# Nanobody variants against UPF0102 protein HYY90_01705

The starting design was a nanobody (VHH) that sat across a helix, a loop and a strand of UPF0102 protein HYY90_01705, from unclassified Candidatus Omnitrophota. All structures and outcomes here came from computed predictions, not from measurements.

Target sequence: MATEPQRRLNGRTSSRQQLGARSEELAARVLTSRGYRIAARNVRYPVGELDLVAWDGDTLCFVEVRATSSSQWGGGLASITPDKRRRLIRAARWYLARGAEPPREVRFDVVAIQWDVPASPTSELVQGAFTAD

Starting nanobody: QVQLVESGGALVQPGGSLRLSCAASGFTSPIQLVRWYRQAPGKEREWVAGIIINTDYTSYEDSVEGRFTISRDDARNTVYLQMNSLKPEDTAVYYCAAYASDPSRPLLLYWGQGTQVTVSS

Residues are numbered sequentially along each chain, without an antibody scheme. Binder L33 in CDR1, with I52 and Y57 in CDR2, covered the target helix around R93 to A97. Binder R35 hydrogen-bonded to the backbone where that helix ended, and framework residues Y37 and W111 rested on target P102. In CDR3, L107 and L109 paired backbone to backbone with target V106 and R104. Each trial mutated the best design so far, called the parent.

1. L107R and L109F together replaced the binder leucines lying against target V106, P102 and R104. The pair was predicted to be strongly deleterious. No reliable pose emerged, so contacts could not explain the result, and neither mutation could be singled out.

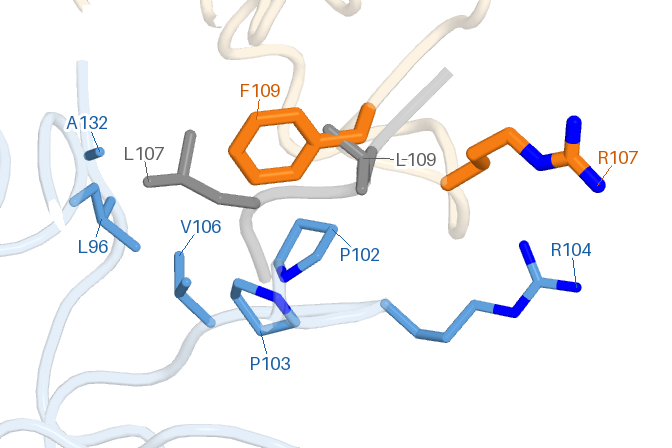
L107R and L109F near target P102, R104 and V106, with old side chains gray, new ones orange and target residues blue. Here and below, any dashes link polar atoms that lie close in one sampled model; some don't hold up in repeat predictions, and the text doesn't count them.

2. R105K changed a CDR3 arginine that only grazed target T131. It was predicted to be beneficial and was carried forward. The lysine formed a salt bridge with target E105, while binder P106 moved onto target I89, F108 and T131. The charge pair, the resettled loop or both may have helped.

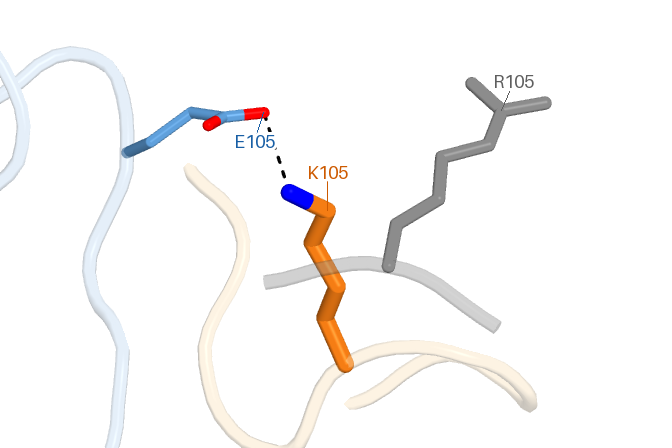
R105K beside target E105.

3. Y99L replaced a CDR3 tyrosine that touched target L96 and V106 and hydrogen-bonded to the backbone of target P103. The predicted effect was deleterious. The pose shifted, and the leucine kept only target V106, suggesting that an aromatic ring better spanned the gap between helix and strand.

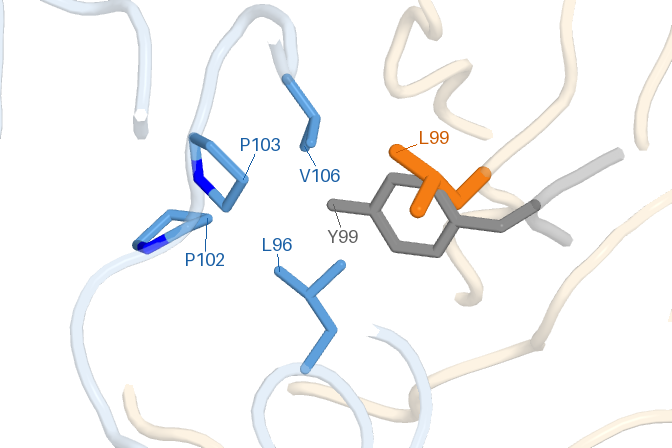
Y99L among target L96, P102, P103 and V106.

4. P103Y and L107Y altered a binder proline that skimmed target T131 and a leucine resting on target V106 and F108. Together they were predicted to be deleterious. Binder Y103 stayed peripheral, while Y107 reached target L96 and A132 and hydrogen-bonded to target R93. Losing the binder K105 salt bridge and the bond from binder I53 to target R93 may have outweighed those gains.

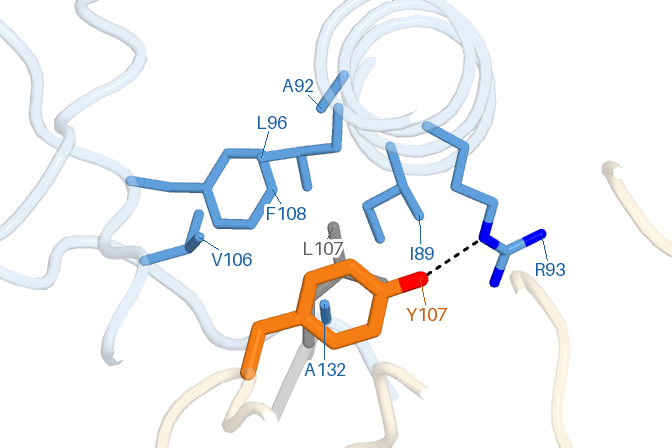
L107Y among target R93, L96, V106, F108 and A132.

5. L107I exchanged the same binder leucine, against target V106 and F108, for its isomer. This mutation was predicted to be deleterious. The isoleucine kept both contacts, added target A132 and paired with the backbone of target V106, so its contacts offered no clear explanation. Branching nearer the backbone may have suited the loop less well.

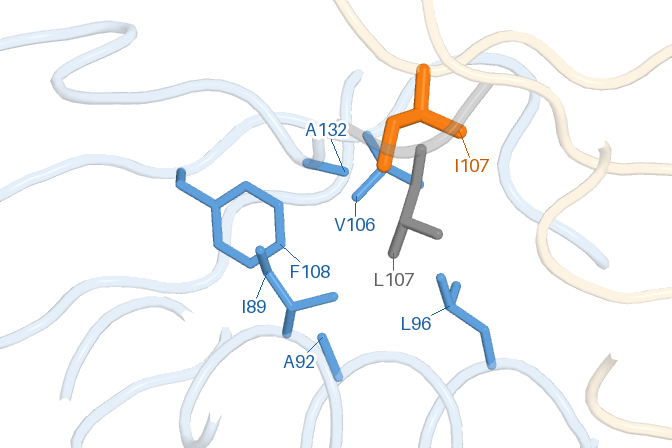
L107I near target L96, V106, F108 and A132.

6. Y99F and K105R changed the binder tyrosine bonded to the backbone of target P103 and the lysine paired with target E105. The combination was predicted to be deleterious. Binder F99 still lay on target L96 and V106, but both polar links were gone, and binder R105 only brushed target A132. Reversing trial 2 plausibly contributed, though the two effects were not separated.

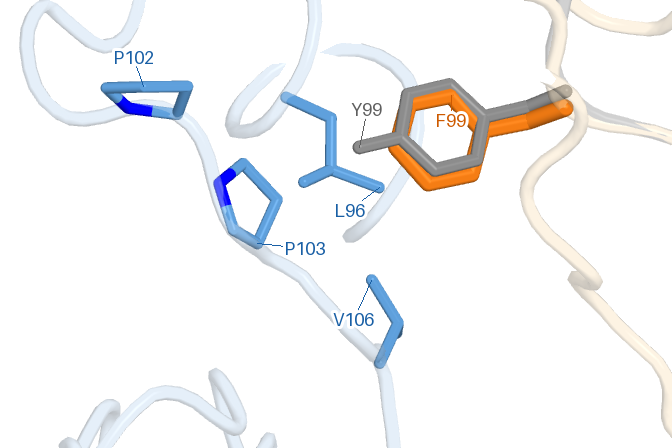
Y99F among target L96, P102, P103 and V106.

7. L33W enlarged a CDR1 leucine seated on target L96 and A97. It was predicted to be strongly deleterious. The binder could not be placed with confidence, perhaps because an indole ring had no room so close to the helix.

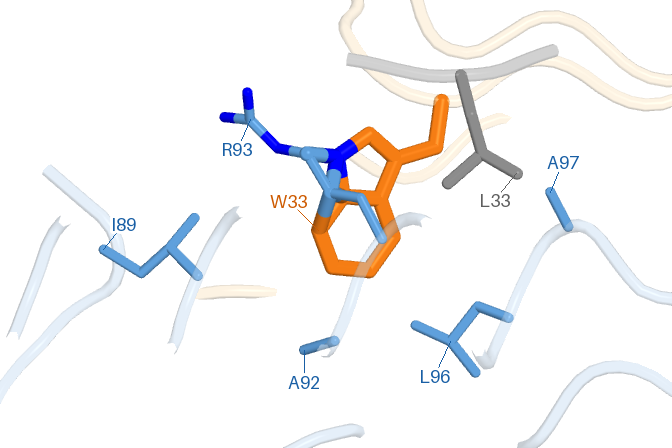
L33W near target R93, L96 and A97.

8. Y99V and L107Y changed binder residues that shared target V106, the first also touching target L96 and the second target F108. Their joint effect was predicted to be strongly deleterious. There was no dependable pose to interpret, although the loss of the ring at binder position 99 echoed trial 3.

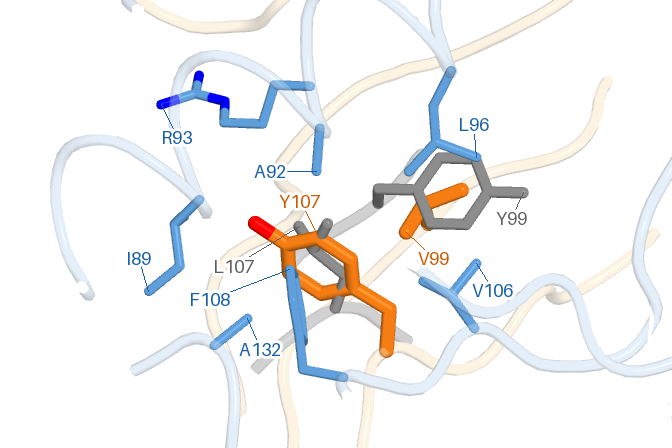
Y99V and L107Y near target L96, V106, F108 and A132.

9. I52V shortened a CDR2 isoleucine nestled against target R93, W94 and A97. The mutation was predicted to be deleterious. Valine no longer reached target A97, and binder Y99 lost target L96. The missing methyl group had probably completed the nonpolar fit against the helix.

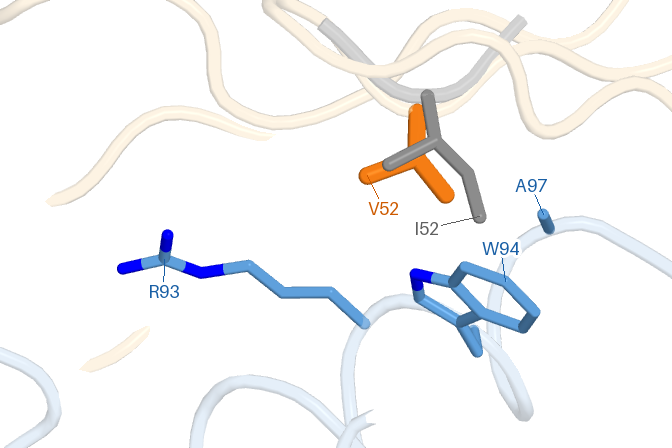
I52V beside target R93, W94 and A97.

10. T55F replaced a CDR2 threonine in marginal contact with target R93. The predicted effect was strongly deleterious. The ring met target V47, R90 and W94, but binder I53, Y57 and K105 lost their polar links to target R93, R98 and E105, respectively. Accommodating bulk at this edge apparently disturbed the wider interface.

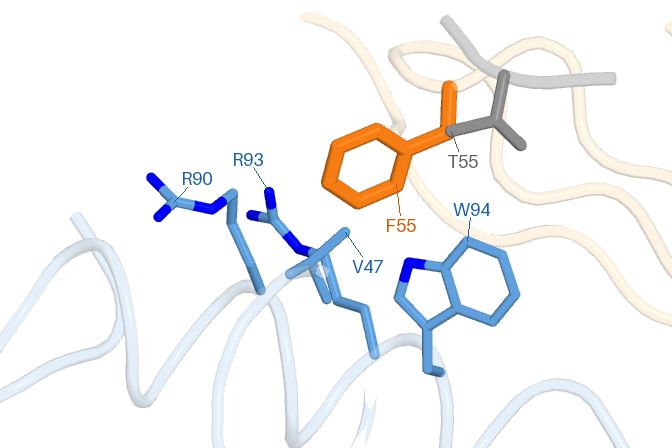
T55F among target V47, R90, R93 and W94.

11. I52F put a ring where the binder isoleucine met target R93, W94 and A97. It was predicted to be strongly deleterious, and no trustworthy pose resulted. Taken with the valine result, this suggested a site with a narrow tolerance for size.

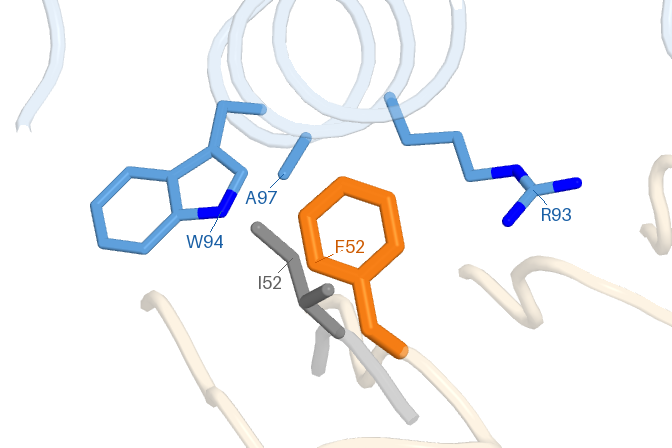
I52F beside target R93, W94 and A97.

12. P106R replaced the CDR3 proline lying against target I89, F108, T131 and A132. Predicted to be strongly beneficial, it joined R105K in the parent. The arginine took over the salt bridge to target E105 from binder K105, despite the like charge of target R107 nearby. Binder S29 and S101 gained hydrogen bonds to target D133. The new charge pair and release from proline's backbone constraint may both have mattered.

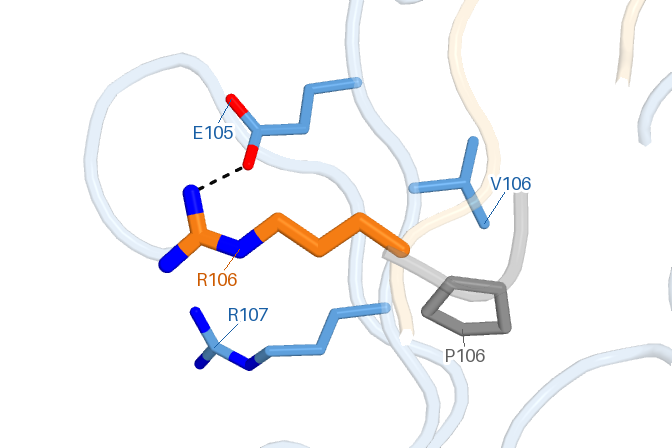
P106R near target E105, V106 and R107, with the old binder laid onto the new pose.

13. I52V was tried in this parent, where the isoleucine still touched target R93, W94 and A97. Again it was predicted to be deleterious. The valine fell short of target A97 as before, and new contacts from binder W47 to target R98 and G99 apparently did not compensate.

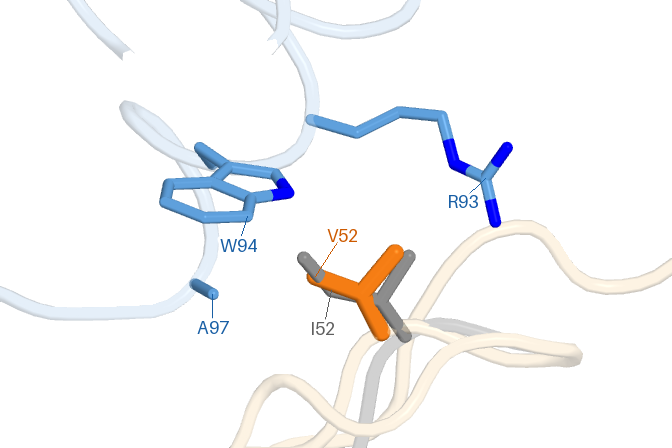
I52V with target R93, W94 and A97.

14. R35E reversed the charge of the CDR1 arginine that hydrogen-bonded to the backbone of target L96 and G99. The reversal was predicted to be strongly deleterious and left the pose uncertain. A likely reason was that exposed carbonyls at a helix's C-terminal end favor a positive hydrogen-bond donor, a role glutamate cannot fill.

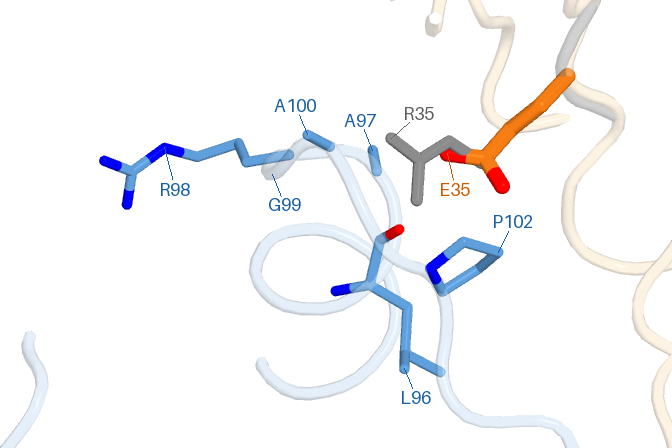
R35E near target L96, R98 and G99, with the variant laid onto the parent's pose.

15. Y99F and S101L came together. The binder tyrosine had touched target L96 and P103, bonding to the latter's backbone, and the serine had hydrogen-bonded to target D133. The pair was predicted to be beneficial, and both were kept. Binder F99 contacted target L96, P103 and V106, while binder L101 lay against target A132 and D133. Binder Q32 gained hydrogen bonds to target R93 and A132, though binder S29, R35 and I53 gave up others. Better nonpolar packing may have offset the losses, but neither mutation could be credited alone.

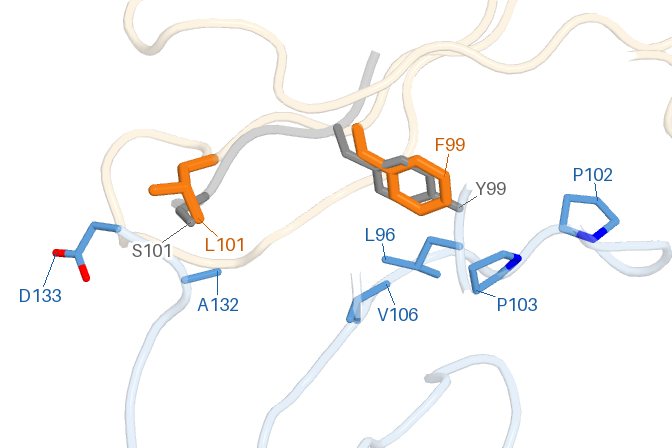
Y99F and S101L near target L96, P103, V106, A132 and D133.

16. K105Y replaced the binder lysine, which by then touched target T131 and formed a salt bridge with target D133. The change was predicted to be deleterious. The tyrosine settled on target R85, I89 and F130 instead, while binder Q32 lost its hydrogen bonds and binder F99 left target L96. The ring may have drawn CDR3 out of position as well as costing the charge pair.

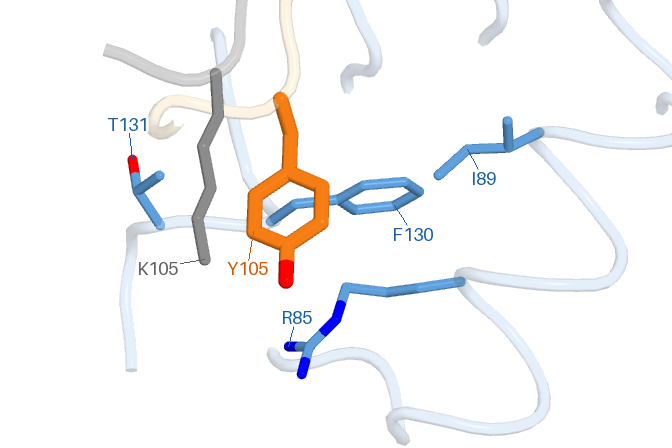
K105Y near target R85, I89, F130 and T131, with the old binder laid onto the new pose.

17. L107Y, this time alone, changed the binder leucine that leaned on target V106 and paired with its backbone. It was predicted to be strongly deleterious. The tyrosine kept those interactions and added target F108 and A132, but binder Q32 lost its hydrogen bonds and binder L33 lost target A97. As in trial 4, extra contact here seemed to come at a cost elsewhere.

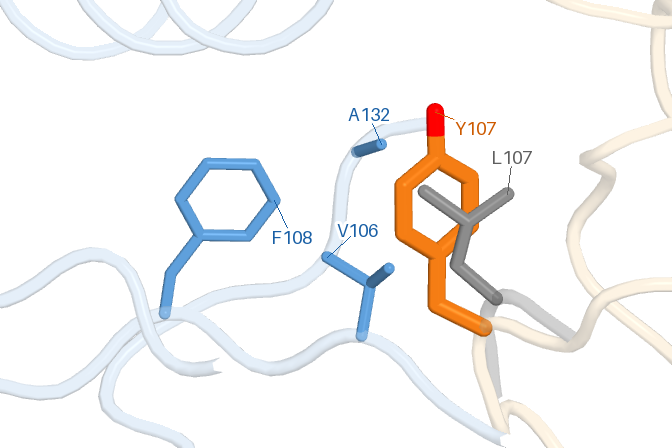
L107Y beside target V106, F108 and A132.

The best design came from trial 15 and carried Y99F, S101L, R105K and P106R, all in CDR3. Together these were predicted to be strongly beneficial relative to the start, and the interface was modelled with confidence.

Final nanobody: QVQLVESGGALVQPGGSLRLSCAASGFTSPIQLVRWYRQAPGKEREWVAGIIINTDYTSYEDSVEGRFTISRDDARNTVYLQMNSLKPEDTAVYYCAAFALDPSKRLLLYWGQGTQVTVSS

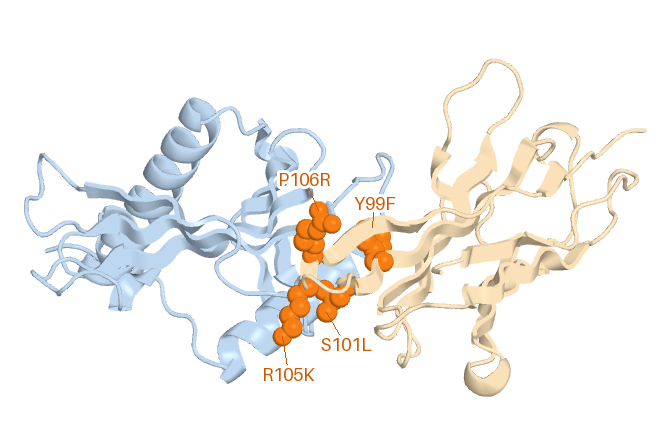
The whole final complex, with the target pale blue, the binder pale orange and side chains that differ from the start as orange spheres.

Against the target helix, the predictions favored closely fitted aliphatic side chains, leucine at binder position 33 and isoleucine at 52, with arginine at 35 donating hydrogen bonds at the helix end. Binder Y37 and W111 covered target P102 but were never varied. Along the strand, binder L107 and L109 supplied backbone pairing and packing, although 109 was changed only in a double mutant.

Elsewhere in CDR3, the predictions favored an aromatic ring at 99 between target L96 and V106, with phenylalanine preferred when accompanied by leucine at 101. They also favored binder K105 and R106 near the acidic target D133 and E105. They argued against shortening binder position 52, making 35 acidic, replacing the leucine at 107, or adding aromatic bulk at 33, 52, 55 or 105, even where the larger side chain touched more of the target.